# Designing a minibinder for ribosomal RNA small subunit methyltransferase G

The target is ribosomal RNA small subunit methyltransferase G from unclassified Elusimicrobiota.

Target sequence: MNDQINNTLTGWGLNLDENSRRKLETFASGLKEKNSVQNLVSRSDEPQLWERHILDSLAAAVLLRRLLGPGALIADAGSGAGFPGLPLAAVLEEFNFQLLESRVRRCDFLAWAATEMGAANVAVFNRRVGEGGPEAAQRYGAVTERAMGQLENILPQCLNILSKGGVFLAWQSAAQLSQPRPAVESALQKAGGELAETFPYRLPGEKEDRYILVFRKALKRRGR

Starting binder sequence: MLPRSFKNALRNGEEVESIKVRDFEKGEVVIQVDKPLSKKEFREVMKRVKEIMKEYGIEAVILNVKFKNGDNYVVYAKAEDIEEIIEILK

The predicted pose of the binder on its target:
């Protein structure tokens, strides 16, 4: 982990202990080792794994600590190569992460990587978000989703698995935010949620902010 | 590629299609059980997996299993950790 990465994390208020640093370095090394066969990240992104993927994932760490209490259960919807779930689990040991991934070979990598990292707060599930048992689907304090398709399609599924007052975090570019979002607004209203926060952050060497949208599932009144 | 005898050893009256075995790394395999299992059935499968890992020199396994209660876990387990994994998933 170079000085630019460390300075960015410190600037976000993330001072990693030795255990978290070791987990992140193990994850990055293991991903690079497997990438030649499994194509987990693009060839152009692999040299910038820390800047483009690990840091991008960790932008939510301070946000999640602010929004959740210790022991909270977090689902990483469509975890893929483990972003953002595995970097977040490495740093946020107080939370429990469930990585939801439909592609069998990606689940193979995720299970292996979590064990190699010693990430005891991670469990891997071979399913899509919203396809689990009904009772289990409503226990998450947060859902993270990065690099998925159209937000309006995934938003109802992610909100549905949250407990009351839980949060759904969606990574968005500035270009995505500049577009009108009537389908997103409609999906949000139907699912009983609201956009609570638009969280800006910046990666090293980039000219524009990136964003994490925070959607909140409605709280029910007492007796409902 | 694992020998077909390894797949047959894992079958305990099951059809071949319900248990899929493939390579992951040298000395490591993925075992995928598509038929939903009770926790009792899972323990029986895992005891058999442990025995076969010793017989074939398999160092670690990735378990991709579904349970009848709707849970579907993917776990990487080294041979020495199989008993601990069985206890965790029950």
């Amino acid at each position: 982990m170079n000085d630019q990465i460390n300075n960015t994390l410190t600037g976000w208020g993330l001072n990693l202990d030795e255990n978290s640093r070791r987990k992140l370095e193990t994850f990055a090394s293991g991903l690079k080792e497997k990438n030649s066969v499994q194509n987990l990240v693009s060839r152009s992104d692999e040299p910038q794994l820390w800047e483009r993927h690990i840091l991008d994932s960790l932008a939510a760490a301070v946000l999640l600590r602010r929004l959740l209490g210790p022991g909270a259960l977090i689902a990483d919807a469509g975890s893929g190569a483990g972003f953002p779930g595995l970097p977040l689990a490495a740093v946020l040991e107080e939370f429990n992460f469930q990585l939801l991934e439909s592609r069998v070979r990606r689940c193979d990598f995720l299970a292996w990587a979590a064990t190699e990292m010693g990430a005891a707060n991670v469990a891997v599930f071979n399913r899509r978000v919203g396809e689990g048992g009904p009772e289990a689907a409503q226990r998450y304090g947060a859902v993270t989703e990065r690099a998925m398709g159209q937000l309006e399609n995934i938003l109802p599924q992610c909100l549905n698995i949250l407990s009351k007052g839980g949060v759904f975090l969606a990574w968005q570019s500035a270009a995505q935010l500049s577009q009108p979002r009537p389908a997103v607004e409609s999906a949000l209203q139907k699912a009983g949620g609201e956009l609570a926060e638009t969280f800006p952050y910046r990666l090293p060497g980039e000219k524009e902010d990136r964003y994490i949208l925070v959607f909140r599932k409605a709280l029910k009144r007492r007796g409902r | 590629m694992l020998p077909r005898s390894f797949k047959n050893a894992l079958r305990n009256g099951e059809e071949v299609e319900s248990i899929k075995v493939r390579d992951f790394e040298k000395g490591e395999v993925v075992i995928q059980v598509d038929k939903p299992l009770s926790k009792k059935e899972f323990r029986e499968v895992m005891k058999r997996v442990k025995e076969i890992m010793k017989e074939y020199g398999i160092e670690a396994v990735i378990l991709n299993v579904k349970f009848k209660n709707g849970d579907n876990y993917v776990v990487y387990a080294k041979a020495e950790d199989i008993e601990e994994i069985i206890e965790i998933l029950k």

All structures and binding outcomes here are computed predictions, which only experiments could confirm.

## 1. V74F

Problem: What does V74F, in the binder's fourth strand, do to the starting design?

Solution: The modelled interaction gets much weaker. Binder Val74 rests against target Cys107, Val124 and Asn126, and its backbone hydrogen-bonds to that of Val124. The mutant cannot be placed reliably on the target, perhaps because a bulky ring holds the paired strands apart. The starting sequence remains the working design.

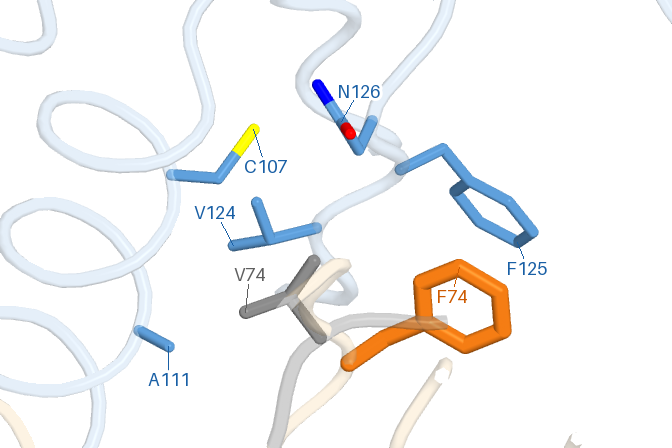
V74F, with the old side chain gray, the new one orange, and target residues including Cys107, Val124 and Asn126 blue. The close-ups each come from a single predicted structure, whose polar contacts are dashed; the discussion ignores those that don't recur across predictions.

## 2. N72S

Problem: How does N72S, on the same strand, compare?

Solution: It is far inferior by the score and is dropped. Binder Asn72 pairs backbones with target Asn126, makes a further hydrogen bond to that backbone and packs against the residue. With serine, no dependable complex is predicted. Serine offers the same backbone groups, so its shorter side chain may be responsible.

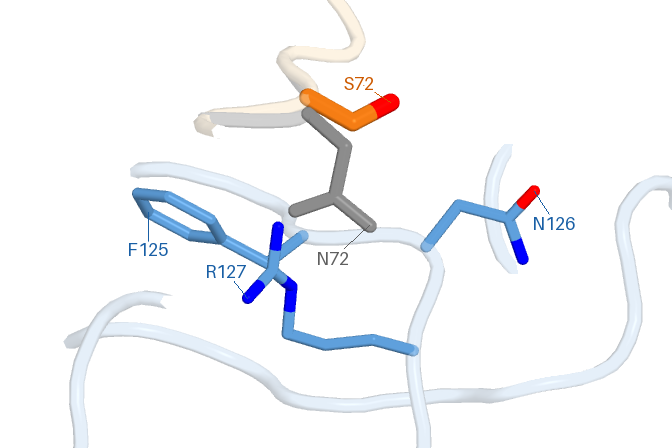
N72S beside target Phe125, Asn126 and Arg127.

## 3. Q32L, I62W and K78R

Problem: What follows from combining Q32L in the binder's second strand, I62W in its third and K78R in a loop?

Solution: The mutant is a far better predicted binder and becomes the working design. Binder Lys78 only grazes target Glu116, whereas arginine, with its broad charged tip, forms a salt bridge to it. Binder Trp62 lies against target Asp108, as isoleucine does, and Leu32 gives up glutamine's faint contact with target Val104.

The binder also shifts: Met1 and Pro3 meet target Ala120 and Ala123, respectively, and Arg4 hydrogen-bonds to target Asn96. Binder Arg22 escapes the like charge of target Arg105, while binder Phe24 and Glu25 lose their packing against target Asp108 and Lys34. No single mutation can be credited.

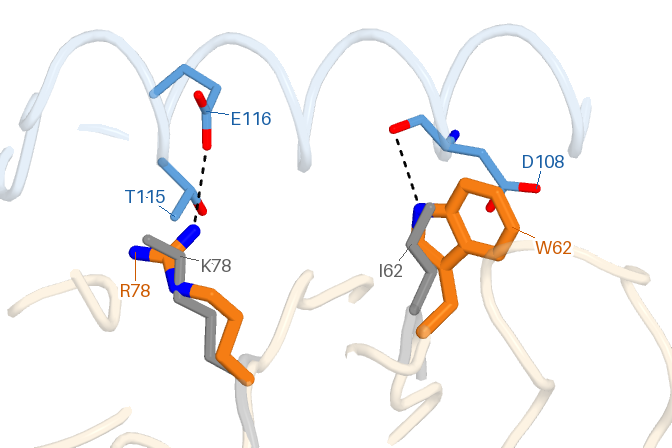
I62W and K78R with target Asp108, Thr115 and Glu116.

## 4. P3M

Problem: How does P3M, in the binder's N-terminal loop, fare?

Solution: It gives a poorer predicted binder, so proline stays. Binder Pro3 touches target Ala123, while methionine reaches target Ala114, Thr115, Ala120 and Val122 instead. This broader packing does not explain the decline.

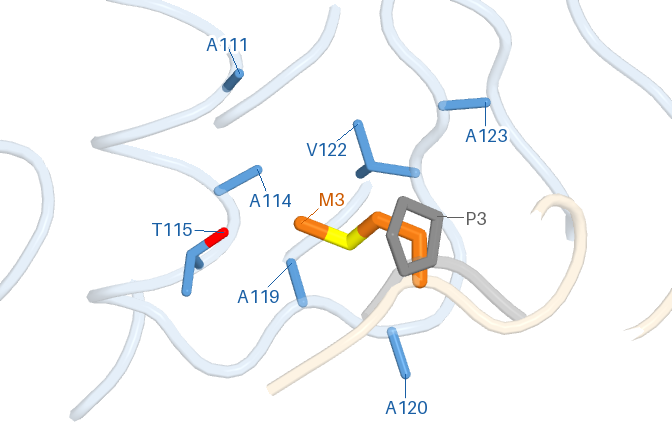
P3M among target Ala114, Thr115, Ala120, Val122 and Ala123.

## 5. Y76F

Problem: What happens when Y76F removes a hydroxyl from the binder's fourth strand?

Solution: The modelled interaction becomes far weaker, and tyrosine is retained. Binder Tyr76 lies against Ala111, Trp112 and Thr115 on a target helix, but the mutant has no reliable placement. The hydroxyl appears to matter, although these packing contacts do not show why.

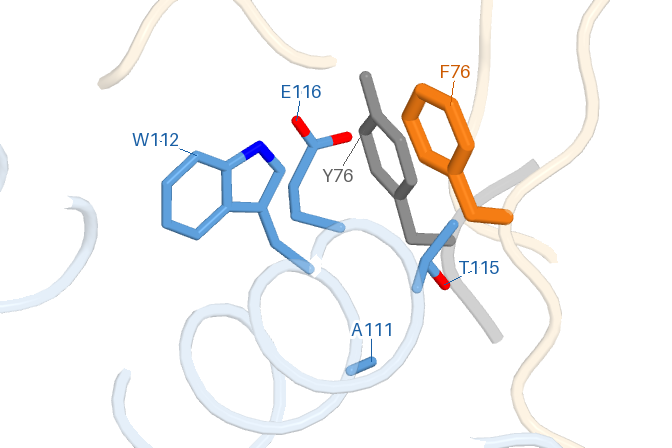
Y76F laid onto the working design's pose, with target Ala111, Trp112, Thr115 and Glu116.

## 6. P3K, N69D and V74R

Problem: What is the effect of adding charges through P3K and N69D in binder loops and V74R in the fourth strand?

Solution: The mutant is far inferior by the score and is set aside. In the working design, Pro3 meets target Ala123, Asn69 brushes target Glu135, and Val74 sits against target Cys107 and Val124. No trustworthy arrangement emerges for the mutant. A long, charged arginine plausibly suits valine's nonpolar site poorly, though the other mutations may contribute.

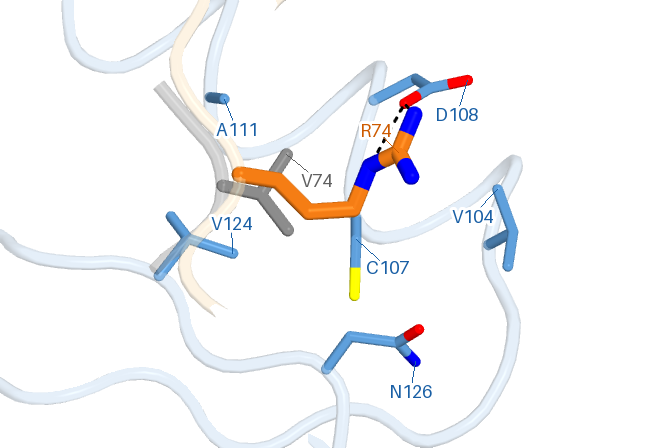
V74R near target Cys107, Asp108, Val124 and Asn126.

## 7. D71H, V74L and Y76D

Problem: How do D71H, V74L and Y76D, all in the fourth strand, act together?

Solution: They make a much poorer predicted binder, whose position on the target is uncertain, and none is kept. Histidine removes the negative charge with which binder Asp71 bridges target Arg127 and Arg139. Leucine enlarges binder position 74, and aspartate replaces the ring covering target Ala111, Trp112 and Thr115. Any of these could be costly.

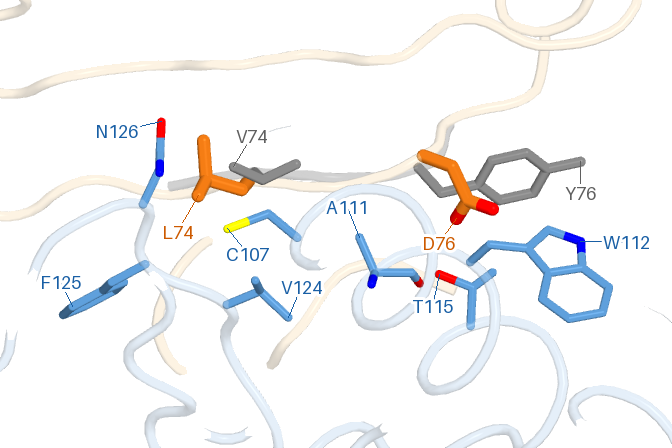
V74L and Y76D laid onto the working design's pose, with target Cys107, Trp112, Thr115 and Val124.

## 8. S5Q

Problem: What does S5Q do in the binder's first helix?

Solution: The modelled interaction gets stronger, and S5Q joins the working design. Binder Ser5 scarcely reaches target Ala123. Glutamine packs against it and hydrogen-bonds to target Gln98 and the backbones of target Phe97 and Asn121. Its longer reach and an amide that both donates and accepts hydrogen bonds probably outweigh the packing lost between binder Pro3 and target Ala123.

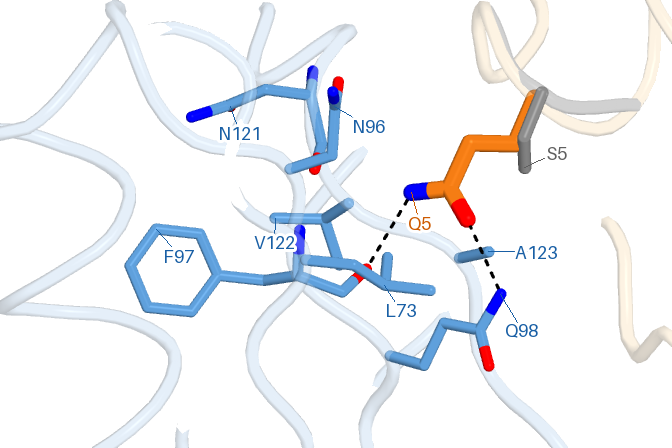
S5Q with target Phe97, Gln98, Asn121 and Ala123.

## 9. Q5V, W62R and Y76L

Problem: How does the working design respond to Q5V, W62R and Y76L?

Solution: The mutant is far inferior by the score and is discarded. Binder Val5 cannot make glutamine's side-chain hydrogen bonds, and neither it nor Leu76 keeps a steady hold on the target. Binder Arg62 only skims target Ala111, whereas Trp62 packs against target Asp108 and bonds to its backbone. The binder shifts, and its Asp71 loses the bridge to target Arg139. The losses are too widespread to assign to one mutation.

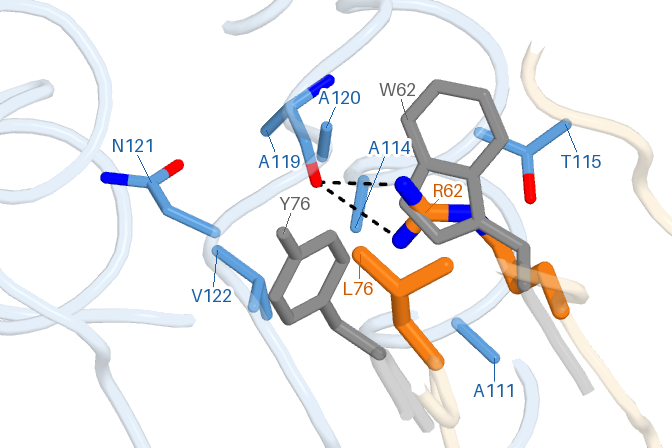
Y76L and W62R, with the old binder laid onto the new pose, near target Ala111, Ala114 and Thr115.

## 10. R22Y, D71R and Y73L

Problem: What comes of R22Y in the binder's first strand, with D71R and Y73L in its fourth?

Solution: The modelled interaction gets much weaker, so the working design stands. Binder Tyr22 trades a salt bridge with target Asp108 for a hydrogen bond and packing. Binder Arg71 still touches target Phe125 but loses the bridges to target Arg127 and Arg139. Binder Leu73 preserves tyrosine's contacts with target Ala123 and Phe125, while binder Gln5 loses its bond to target Asn121. Lost charge pairing is a likely cause, though it is not isolated.

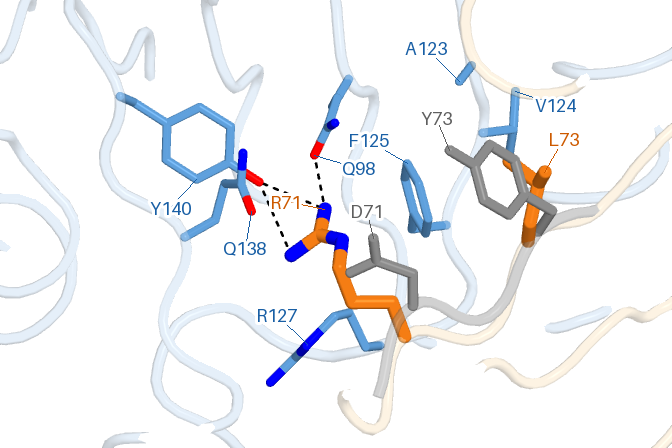
D71R and Y73L beside target Ala123, Phe125 and Arg127.

## 11. R4K

Problem: How does R4K, in the binder's first helix, compare?

Solution: It is about level by the score, and arginine stays. Binder Lys4 loses arginine's hydrogen bond to target Asn96 and packs against target Ala120 instead of Asn121. Both residues pair backbones with target Ala120, suggesting that this bond matters more than the side-chain tip.

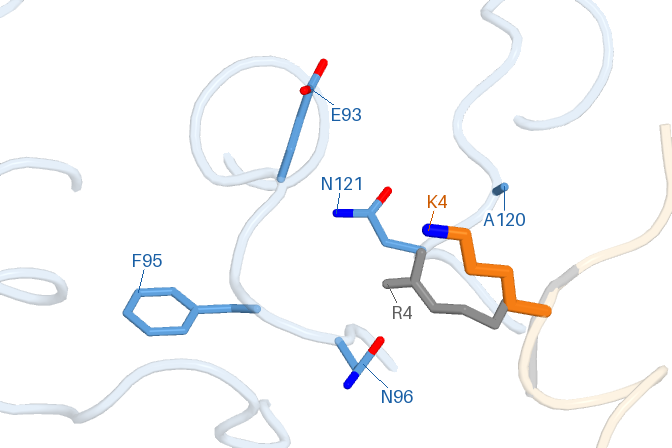
R4K with target Asn96, Ala120 and Asn121.

## 12. P3A, W62H and V75M

Problem: What results when P3A and W62H accompany V75M in the binder's fourth strand?

Solution: The mutant is a far poorer predicted binder and is not adopted. Locally, little changes: binder Ala3 loses proline's marginal contacts, His62 keeps tryptophan's interactions with target Asp108, and Met75, like valine, just brushes target Ala111. Elsewhere, binder Arg4 loses its backbone bond to target Ala120, and binder Gln5 its bonds to target Phe97 and Gln98. A loosened first helix may explain the decline.

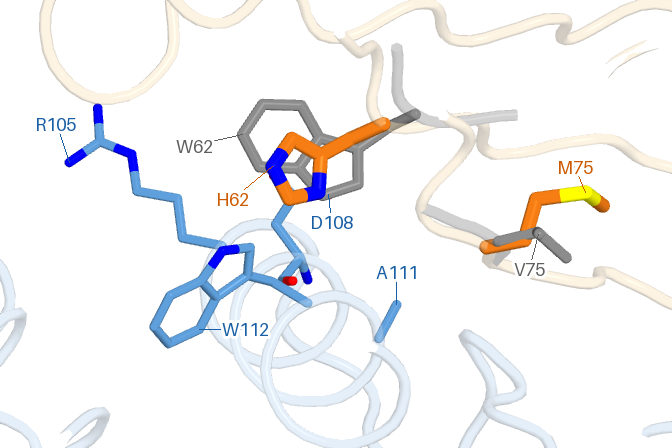
W62H and V75M near target Asp108, Ala111 and Trp112.

## 13. Q5S, W62I and N72D

Problem: What happens when Q5S and W62I restore starting residues alongside N72D?

Solution: The modelled interaction is about as strong, and the working design is unchanged. Binder Ser5 forfeits glutamine's hydrogen bonds, and Ile62 keeps only the packing against target Asp108. Binder Asp72 exchanges backbone pairing with target Asn126 for a salt bridge to target Arg127, a partner that binder Asp71 loses. Aspartate, similar in size to asparagine, may help offset the losses, as may new packing by binder Pro3, Arg4 and Phe24.

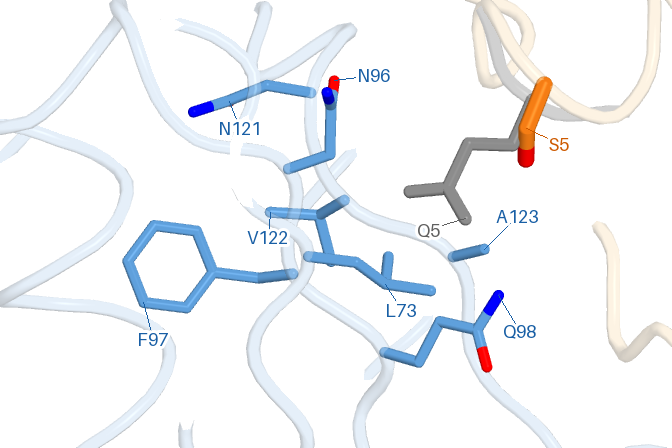
Q5S with target Phe97, Gln98, Asn121 and Ala123.

## 14. M1I

Problem: What does M1I do at the binder's N-terminus?

Solution: It gives a comparable predicted binder, and methionine remains. Both residues rest on target Gly118 and Ala120, so this target loop seems to accept either nonpolar shape.

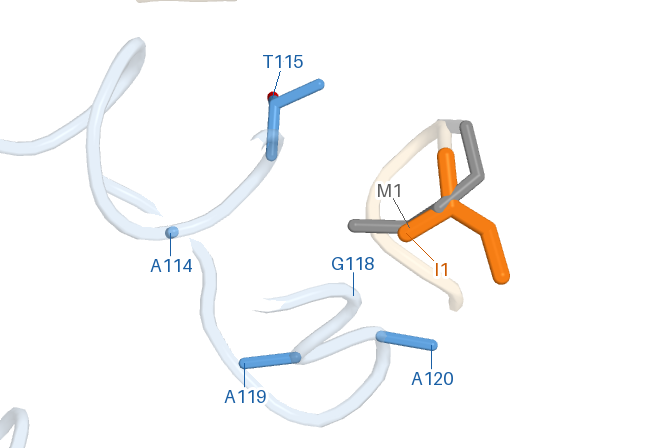
M1I beside target Gly118, Ala119 and Ala120.

## 15. W62H

Problem: How does W62H fare alone?

Solution: It roughly ties by the score, so tryptophan is kept. Binder His62 still lies against target Asp108 but lacks the hydrogen bond to its backbone. Neither that bond nor the larger ring seems essential, and the decline in mutant 12 probably involves P3A, V75M or the combination of mutations.

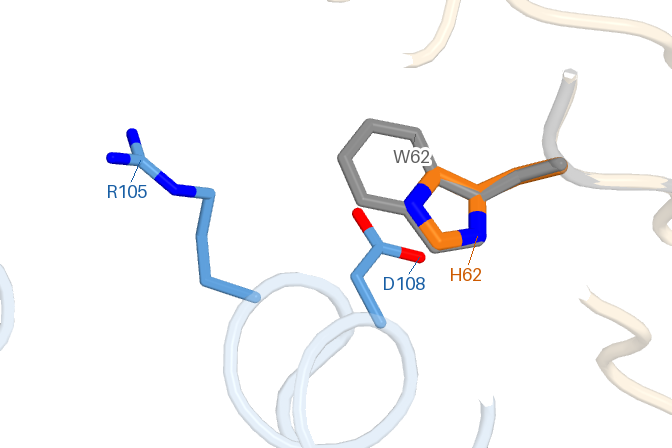
W62H with target Arg105 and Asp108.

## 16. R4L, W62R and Y76T

Problem: What is the combined effect of R4L, W62R and Y76T?

Solution: The modelled interaction gets far weaker, with no credible placement, and the mutant is rejected. Binder Leu4 has no polar tip for target Asn96, Arg62 replaces the ring lying on target Asp108, and Thr76 offers much less surface to target Ala111, Trp112 and Thr115. The result fits the other replacements of binder Tyr76, but does not isolate that position.

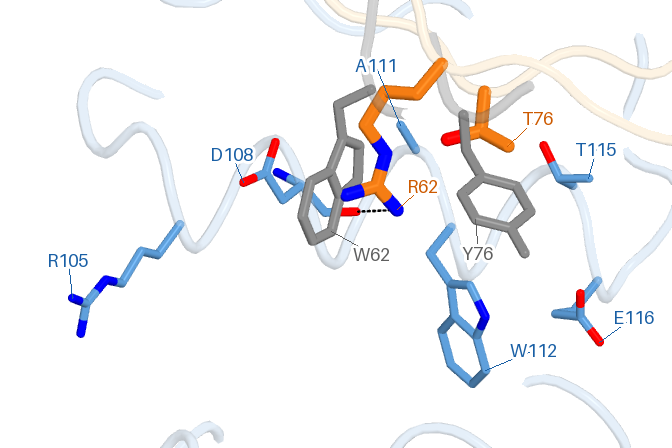
Y76T and W62R near target Asp108, Ala111, Trp112 and Thr115.

## What this target wants from a binder

The best design overall is mutant 8, carrying S5Q, Q32L, I62W and K78R. It is a far better predicted binder than the start, and its interface is modelled with confidence.

Final sequence: MLPRQFKNALRNGEEVESIKVRDFEKGEVVILVDKPLSKKEFREVMKRVKEIMKEYGIEAVWLNVKFKNGDNYVVYARAEDIEEIIEILK

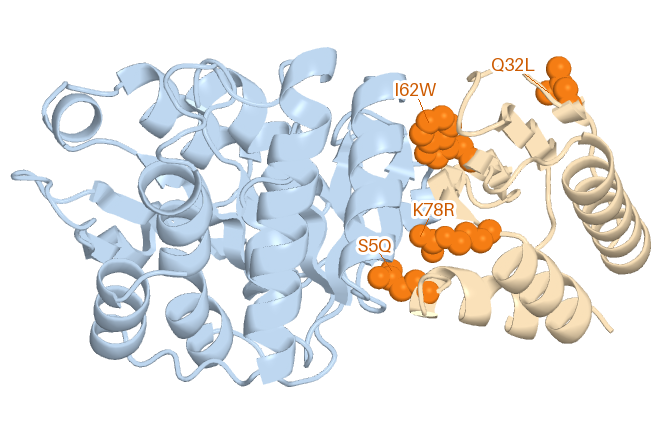
The whole final complex, with the target pale blue, the binder pale orange and side chains that differ from the start as orange spheres.

The predictions favor a binder whose fourth strand pairs with the backbone of target Val124 and Asn126. Along that strand they prefer compact valine at 74, tyrosine at 76 against the target helix, and asparagine at 72, where aspartate is tolerated in one combination. In the first helix they favor glutamine at 5, whose amide reaches target Phe97, Gln98 and Asn121.

Complementary charges also appear favored, although the evidence comes from combined mutations: binder Asp71 faces target Arg127 and Arg139, binder Arg22 faces target Asp108, and binder Arg78 faces target Glu116. There is more freedom at binder position 1 (methionine or isoleucine), 4 (arginine or lysine) and 62 (tryptophan or histidine).

The predictions argue against enlarging binder Val74, replacing Tyr76 even with phenylalanine, shortening Asn72 to serine or putting methionine at position 3. More tentatively, they disfavor removing the charge pairs or placing arginine at binder position 62.